Biochemist: The starting design is an antibody Fv against a bacterial rhodanese-related sulfurtransferase.

The target sequence is: MSWLINWYKNQCDGDWEHCYGVRISSLDNPGWRLSVSLGETGLESKKFIDIEIERTESDWVHCFIKNRSFEAACGVSNLMEAIEIFRKWVEN

The Fv sequence is: VH: EVQLVESGPSLVKPSQTLSLTCSVTGDSITRYYWNWIRKFPGNKLEFMGYIGLRGKTLYKPSLKSRISITRDTSKNQYFLQLNSVTAEDTATYYCARDAPLDSPELDGILYWGQGTSVTVSS VL: DIQMTQTTSSLSASLGDGITISCRASQDIYKRLNWYQQKPDGTVKLLIYYASNLHSGVPSRFSGSGSGTDYSLTISNLEQEDIATYFCQQFFDYSFTFGGGTKLEIK

Predicted starting complex, target first:
Amino acid sequence: MSWLINWYKNQCDGDWEHCYGVRISSLDNPGWRLSVSLGETGLESKKFIDIEIERTESDWVHCFIKNRSFEAACGVSNLMEAIEIFRKWVEN
Amino acid sequence: EVQLVESGPSLVKPSQTLSLTCSVTGDSITRYYWNWIRKFPGNKLEFMGYIGLRGKTLYKPSLKSRISITRDTSKNQYFLQLNSVTAEDTATYYCARDAPLDSPELDGILYWGQGTSVTVSS
Amino acid sequence: DIQMTQTTSSLSASLGDGITISCRASQDIYKRLNWYQQKPDGTVKLLIYYASNLHSGVPSRFSGSGSGTDYSLTISNLEQEDIATYFCQQFFDYSFTFGGGTKLEIK
Repeated sequence: MSWLINWYKNQCDGDWEHCYGVRISSLDNPGWRLSVSLGETGLESKKFIDIEIERTESDWVHCFIKNRSFEAACGVSNLMEAIEIFRKWVEN
Repeated sequence: EVQLVESGPSLVKPSQTLSLTCSVTGDSITRYYWNWIRKFPGNKLEFMGYIGLRGKTLYKPSLKSRISITRDTSKNQYFLQLNSVTAEDTATYYCARDAPLDSPELDGILYWGQGTSVTVSS
Repeated sequence: DIQMTQTTSSLSASLGDGITISCRASQDIYKRLNWYQQKPDGTVKLLIYYASNLHSGVPSRFSGSGSGTDYSLTISNLEQEDIATYFCQQFFDYSFTFGGGTKLEIK
């Protein structure tokens, strides 16, 4: 979580955050959705291989790029795993 | 309806700068990503770069040292400058708009102008 | 970068025929592929998006298919208005690349 907060802070320049953003919401599966805008960050052209991990009915994470954004859906306990996938991709 | 029209010189001398304008009507230039794409005489297409919602650019690496994409939001226009041209830059140049970001089903779709032919010759 | 290959650069067919145009990516692009038609007057129009979805207003004789690295555009019941160059475009990243195009002629 701290890494994502700092990443978002580093994108904010008084303008970027008015066009783009980070969204975390709950799913009724149940689970989480994470959406991170990549527009004008230089990451929107970085290749991301779709990730589909299903360990159990409640332990899963799906990540992909859509609409110039990093998108993740995951189980109730997997939000930090989704954030870590994003971090590793950004830093690799 | 959003429309794009390319304009600029049809003939440019080697070593000079190619300058093209894309004039946009039907919506604000600040709502979309805007691209430059060229088609070489052999029909090969090359993405050159884009300018985003806030005016930040991305360029094809092979062109990065010679290319500049800018915009004038008050005129609803964006521009291509390509420095130090050679005969290999002879092409038809297209401006192209991305799909709206609020329509994720249309992700990756490009909407093309009519194109303008540019010859680089002495 | 991701290379897109259309091995057929030109193709001749008769009215009423069916044709298939192939496009191969140098890596899996997860169906992030569009097909465009460039008419002889130079206009470029979208035909198929996300590998298989027909764009609004495009005749149903056009269809797209494929996954992974191999994609196809099929045109059935060819009409005179189908004289054009057809090209694929990947959007797996936003540094787009294009197939070399296939010019269709009606004989």

How does it sit on the target?

Structural biologist: The structures and effects on binding I describe are all computed, not measured. Binder residues are marked VH or VL and numbered sequentially along each chain, not by an antibody scheme.

The Fv mostly meets loops. CDR-H2 gathers around target Glu40, while VH Tyr33 and Tyr50 hydrogen-bond to target Glu44. CDR-H3 engages target Asn67 and Arg68, and VL lies along the target from Ser45 to Asp50, also reaching Ile65 and Arg68. Each variant is compared with the parent sequence, meaning the best design up to that point.

Biochemist: Is VL Phe92Tyr expected to increase affinity for the target?

Structural biologist: No, about the same affinity is expected, so the parent sequence stays. Either ring at this CDR-L3 position rests against target Lys47. The added hydroxyl bonds to the backbone of target Phe48, with no evident benefit.

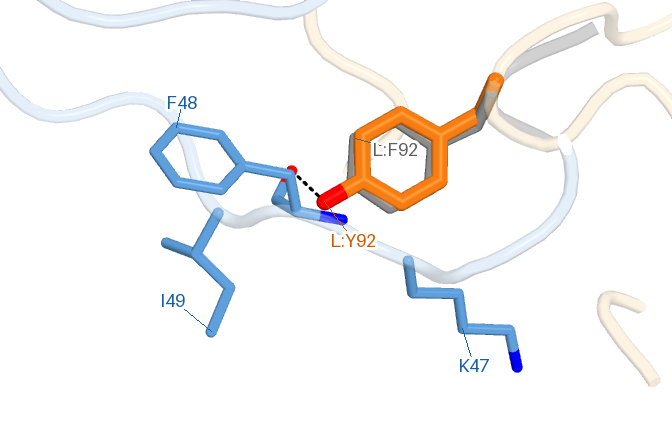
VL Phe92Tyr, with the old side chain in gray, the new one in orange, and target Lys47, Phe48 and Ile49 in blue. Only one of the repeated predictions is pictured each time, with dashes for its possible hydrogen bonds; the text goes by what most predictions agree on, which may be fewer bonds.

Biochemist: Should the VH Leu101Ile variant be considered a downgrade?

Structural biologist: No, it is predicted to be a lateral move, and leucine stays. This CDR-H3 residue keeps its backbone hydrogen bond to target Asn67, while its side chain shifts from target Arg68 to Tyr20. The two isomers seem to offer packing of similar value.

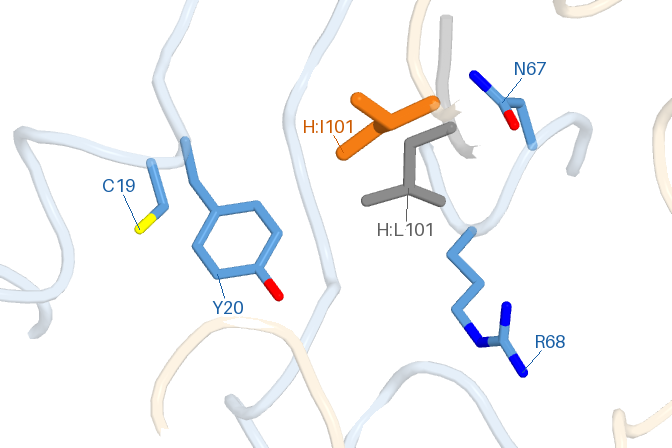
VH Leu101Ile with target Cys19, Tyr20, Asn67 and Arg68.

Biochemist: True or false: VL Arg32Tyr would favor binding.

Structural biologist: False; it is predicted to disfavor binding strongly. In CDR-L1, arginine forms a salt bridge with target Asp50 and a hydrogen bond to the backbone of target Ile65. Tyrosine cannot supply that positive charge, a likely cause, but the variant has no reliable pose to inspect.

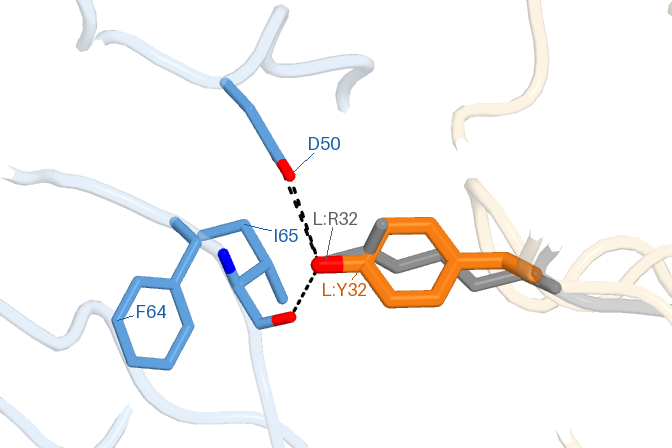
VL Arg32Tyr with target Asp50, Phe64 and Ile65.

Biochemist: Pick the word for binding with VH Leu53Asn: stronger or weaker?

Structural biologist: Weaker, by a wide predicted margin. This CDR-H2 leucine lies against target Tyr20, and its backbone bonds to target Glu40. A polar amide may be a poor substitute beside that ring, though the new complex is too uncertain to show it.

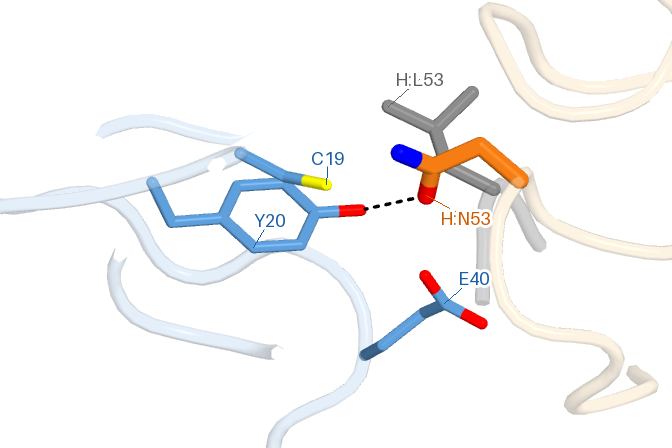
VH Leu53Asn beside target Cys19, Tyr20 and Glu40.

Biochemist: Is VH Asp98Gln expected to raise affinity?

Structural biologist: No; a large decrease is expected. The CDR-H3 aspartate makes a salt bridge with target Arg68. Glutamine still hydrogen-bonds to that arginine but is neutral, which suggests that the charge itself matters.

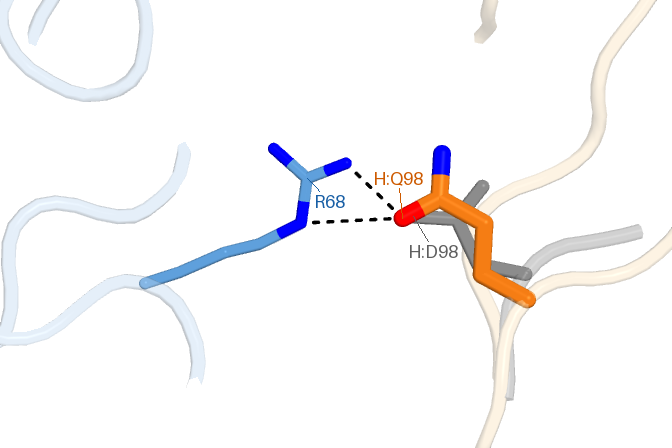
VH Asp98Gln with target Arg68.

Biochemist: Would VL Asp93Ser be a downgrade from the parent sequence?

Structural biologist: No, a predicted upgrade, and it is carried forward. Aspartate in CDR-L3 sits against target Ser45, whereas serine only grazes it, so the contacts don't explain the gain. Perhaps it helps to remove a charge that has no salt-bridge partner.

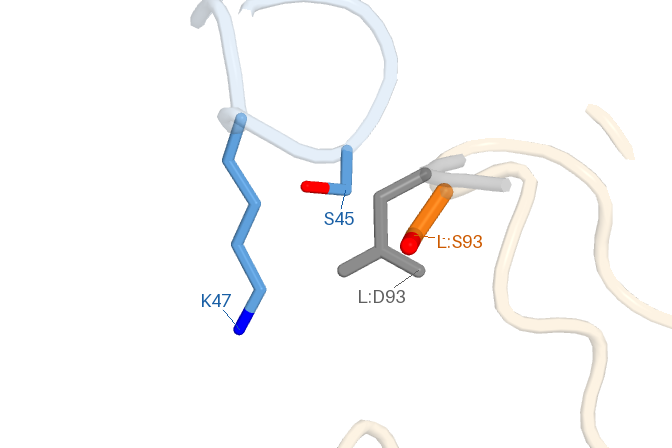
VL Asp93Ser near target Ser45 and Lys47.

Biochemist: True or false: relative to this new parent sequence, VH Asp107Tyr would favor binding.

Structural biologist: False; modelled binding is far worse. The CDR-H3 aspartate nestles against target Asn67 and hydrogen-bonds to its backbone. With tyrosine, the Fv cannot be placed with confidence; the ring may be too bulky for this polar spot.

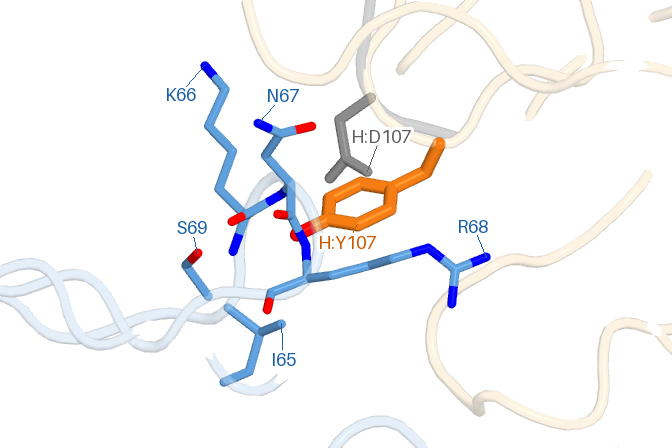
VH Asp107Tyr laid onto the earlier design's pose, with target Ile65, Lys66, Asn67, Arg68 and Ser69.

Biochemist: Stronger or weaker with VH Arg54His?

Structural biologist: Weaker, in the prediction. This CDR-H2 arginine forms salt bridges with target Asp13, Asp15 and Glu40. Histidine keeps much of the packing but loses all those bridges and the contact with target Trp16. VH Tyr33 and Tyr50 also lose contacts with target Glu44. Gains elsewhere, including a bridge from VH Lys56 to target Asp13, apparently don't compensate.

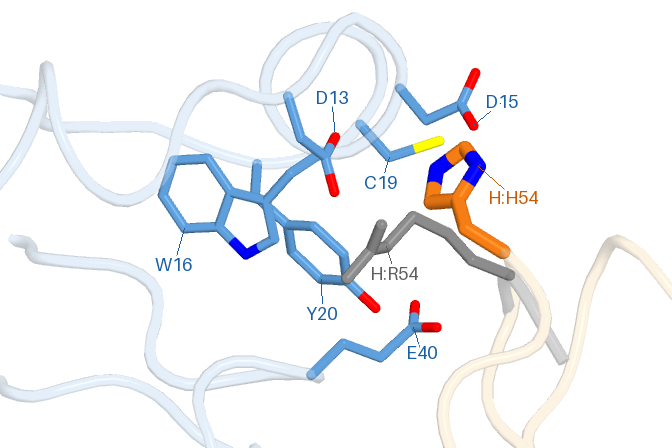
VH Arg54His among target Asp13, Asp15, Trp16, Cys19, Tyr20 and Glu40.

Biochemist: Is VH Asp98Glu expected to increase affinity?

Structural biologist: Yes, an increase is expected, and the change joins the parent sequence. Glutamate preserves the salt bridge with target Arg68. Further along CDR-H3, the backbone of VH Leu106 gains hydrogen bonds to target Lys66 and Asn67, while VH Pro104 stops resting on that asparagine. The extra methylene may let the loop settle differently while keeping its charge paired.

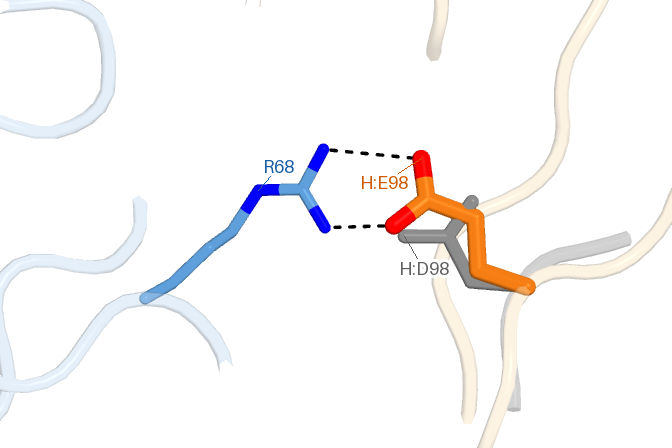
VH Asp98Glu with target Arg68.

Biochemist: Should we count VL Arg32Ser as a downgrade?

Structural biologist: Yes, a large one is predicted. Serine makes no lasting contact with the target, giving up arginine's links to Asp50 and Ile65, and VH Leu106 loses its bond to target Lys66. Since small serine and bulky tyrosine both fare badly, the site probably needs arginine's charge and reach.

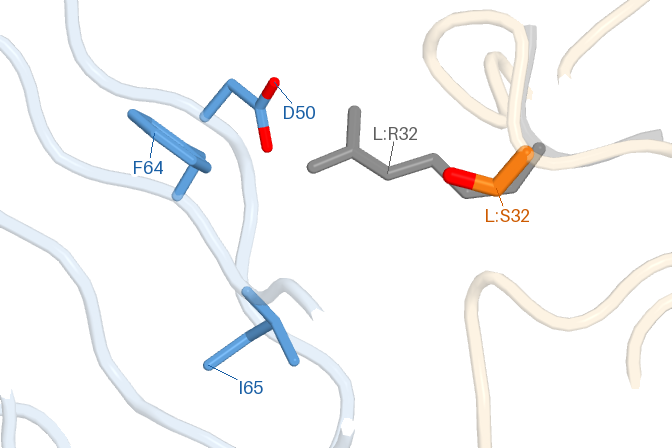
VL Arg32Ser with target Asp50, Phe64 and Ile65.

Biochemist: True or false: VH Leu106Ser would favor binding.

Structural biologist: False; it is expected to disfavor binding. Leucine bonds through its backbone to target Lys66 and Asn67, while serine touches and bonds to Asn67 alone. VH Tyr33 also loses hydrogen bonds to target Glu40 and Glu44, and VH Tyr50 its packing against the latter. Leucine may help indirectly, by shaping CDR-H3.

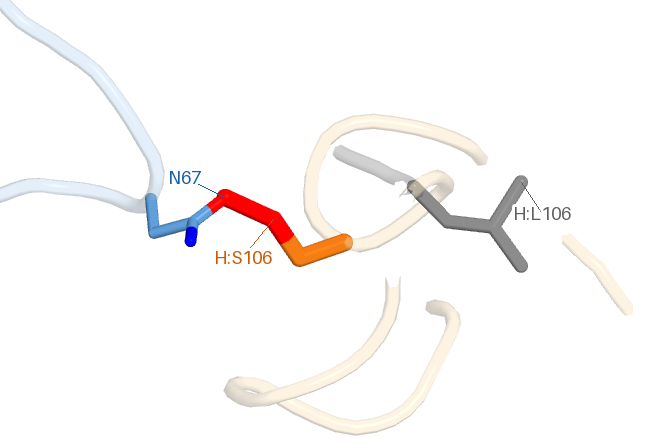
VH Leu106Ser with target Asn67, the old binder laid onto the new pose.

Biochemist: Which word fits VH Tyr33Lys: stronger or weaker?

Structural biologist: Much weaker, as modelled. This CDR-H1 tyrosine hydrogen-bonds to target Tyr20, Glu44 and the backbone of Glu40, and leans on target Arg68. The lysine variant yields no trustworthy pose. Despite the nearby acids, a flexible cation probably cannot replace a rigid ring and hydroxyl, especially next to an arginine.

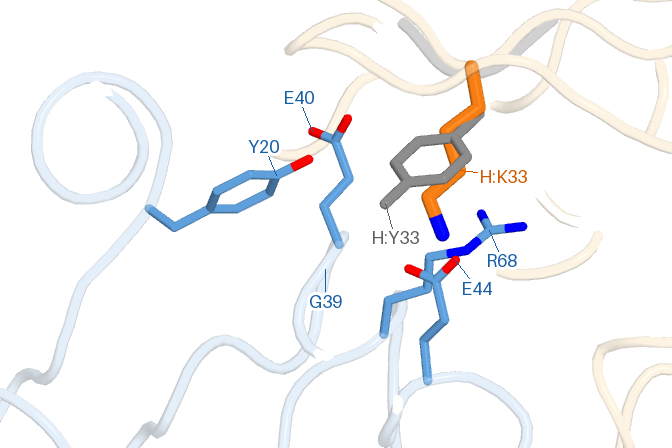
VH Tyr33Lys laid onto the earlier design's pose, with target Tyr20, Gly39, Glu40, Glu44 and Arg68.

Biochemist: Should we expect higher affinity from VH Asp107Glu?

Structural biologist: Yes, higher affinity is predicted, and this becomes the parent sequence. Glutamate still lies against target Asn67 and bonds to its backbone, though the bond to its side chain goes. VH Leu106 loses its backbone bonds to the target, while VH Pro104 gains one to target Lys66. VL Phe92 now reaches target Ile49, and VL Tyr94 pairs backbone to backbone with target Glu44. The longer acid may help by reseating both chains.

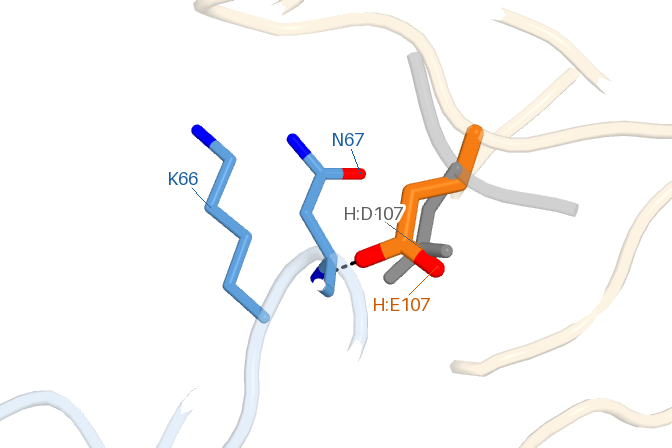
VH Asp107Glu beside target Lys66 and Asn67.

Biochemist: Is the VL Tyr94Phe variant a downgrade?

Structural biologist: Yes, a predicted downgrade. The CDR-L3 ring still rests on target Glu44 and Arg68, but the hydrogen bonds to the target backbone at Glu44, Asn67 and Arg68 disappear. VH Leu101 also loses its bond to target Asn67, and VL Ile2 and Gln27 their packing against target Lys47. The hydroxyl seems to anchor a wider arrangement.

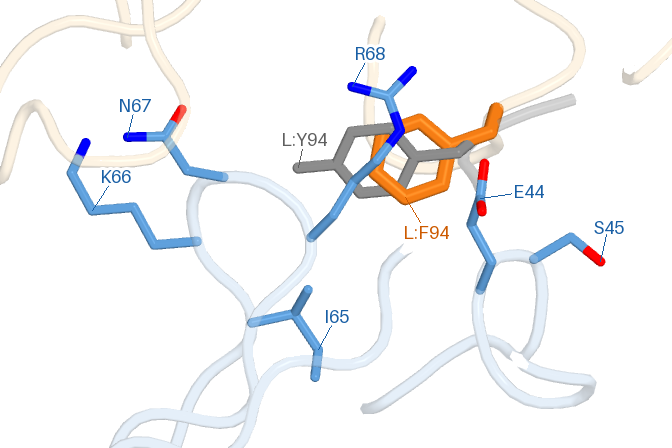
VL Tyr94Phe with target Glu44, Ser45, Ile65, Lys66, Asn67 and Arg68.

Biochemist: True or false: on the present parent sequence, VL Phe92Tyr would favor binding.

Structural biologist: False; here it is predicted to disfavor binding. Phenylalanine now touches target Lys47, Phe48 and Ile49. Tyrosine again bonds to the Phe48 backbone, but gives up Ile49. The starting design has no such contact at this position to lose, which may explain why the same change is neutral there.

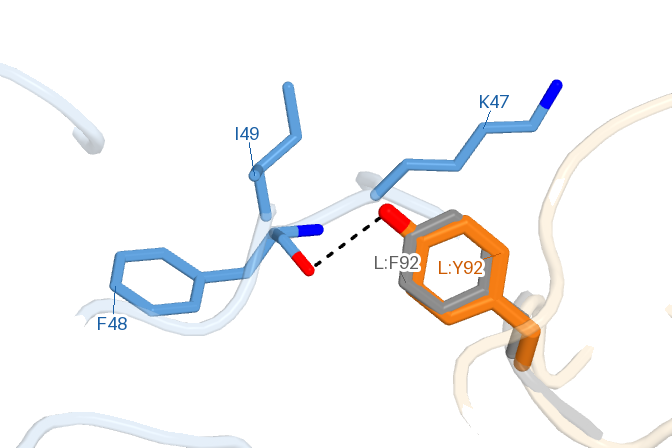
VL Phe92Tyr with target Lys47, Phe48 and Ile49.

Biochemist: Is binding stronger or weaker with VH Arg54Lys?

Structural biologist: Neither; it is computed to be about equal, so arginine stays. Lysine keeps the backbone bond to target Glu40 and lies against Asp15, Cys19 and Glu40, but loses the salt bridges and the contacts with target Trp16 and Tyr20. Lost bridges alone therefore cannot explain the histidine result. A long, positive side chain near this acidic patch may be enough.

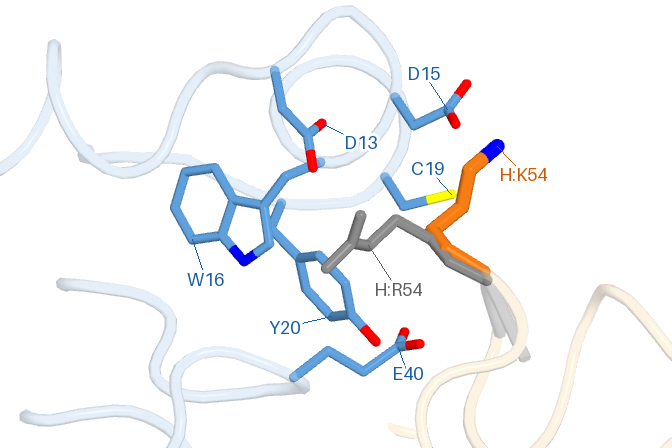
VH Arg54Lys among target Asp13, Asp15, Trp16, Cys19, Tyr20 and Glu40.

Biochemist: Is VH Tyr33Arg expected to increase affinity?

Structural biologist: No; a large decrease is expected. Tyrosine ties together target Tyr20, Glu40, Glu44 and Arg68, and with arginine, as with lysine, no dependable pose emerges. Losing the phenol ring and placing a positive charge beside target Arg68 are both plausible causes.

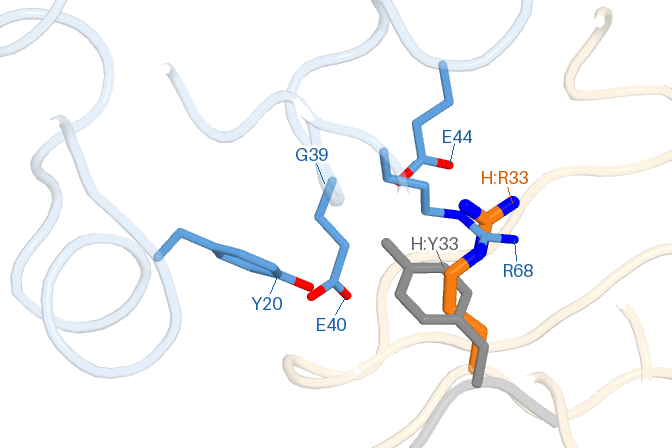
VH Tyr33Arg laid onto the earlier design's pose, with target Tyr20, Gly39, Glu40, Glu44 and Arg68.

Biochemist: Which design comes out best overall?

Structural biologist: The one carrying VL Asp93Ser, VH Asp98Glu and VH Asp107Glu. It is predicted to bind far better than the start, and its interface is modelled with confidence. In that complex, VL Ser93 hydrogen-bonds to the backbone of target Ser45.

Its sequence is: VH: EVQLVESGPSLVKPSQTLSLTCSVTGDSITRYYWNWIRKFPGNKLEFMGYIGLRGKTLYKPSLKSRISITRDTSKNQYFLQLNSVTAEDTATYYCAREAPLDSPELEGILYWGQGTSVTVSS VL: DIQMTQTTSSLSASLGDGITISCRASQDIYKRLNWYQQKPDGTVKLLIYYASNLHSGVPSRFSGSGSGTDYSLTISNLEQEDIATYFCQQFFSYSFTFGGGTKLEIK

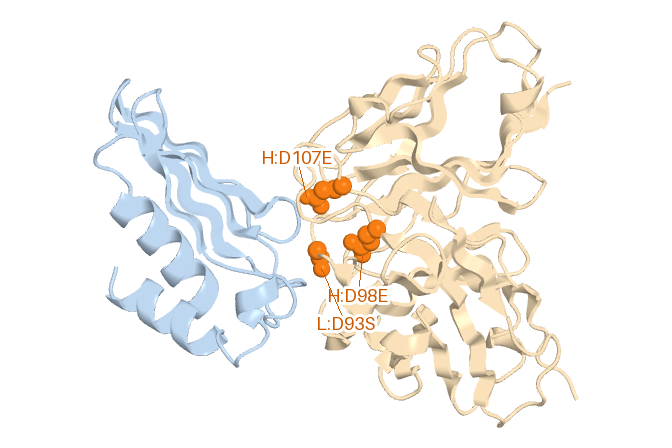
The whole final complex, with the target in pale blue, the binder in pale orange and the side chains that differ from the start as orange spheres.

Biochemist: So what does this target want from a binder?

Structural biologist: The predictions favor matched charges: an acid at VH 98 for target Arg68, arginine at VL 32 for target Asp50, and arginine or lysine at VH 54 near target Asp13, Asp15 and Glu40. They prefer glutamate to aspartate both at VH 98 and at VH 107, beside target Asn67, and serine to aspartate at VL 93.

They also favor tyrosines at VH 33 and VL 94, where packing and hydrogen bonding link the target's loops around Glu44 and Arg68. Nonpolar side chains suit the supporting positions: leucine at VH 53 and 106, leucine or isoleucine at VH 101, and phenylalanine at VL 92.

The changes most worth avoiding, given their large predicted losses, are removing the charge at VH 98 or VL 32, or placing a cation at VH 33, asparagine at VH 53 or a bulky ring at VH 107. A new hydrogen bond alone does not ensure a predicted gain, so each change needs weighing against the contacts it displaces.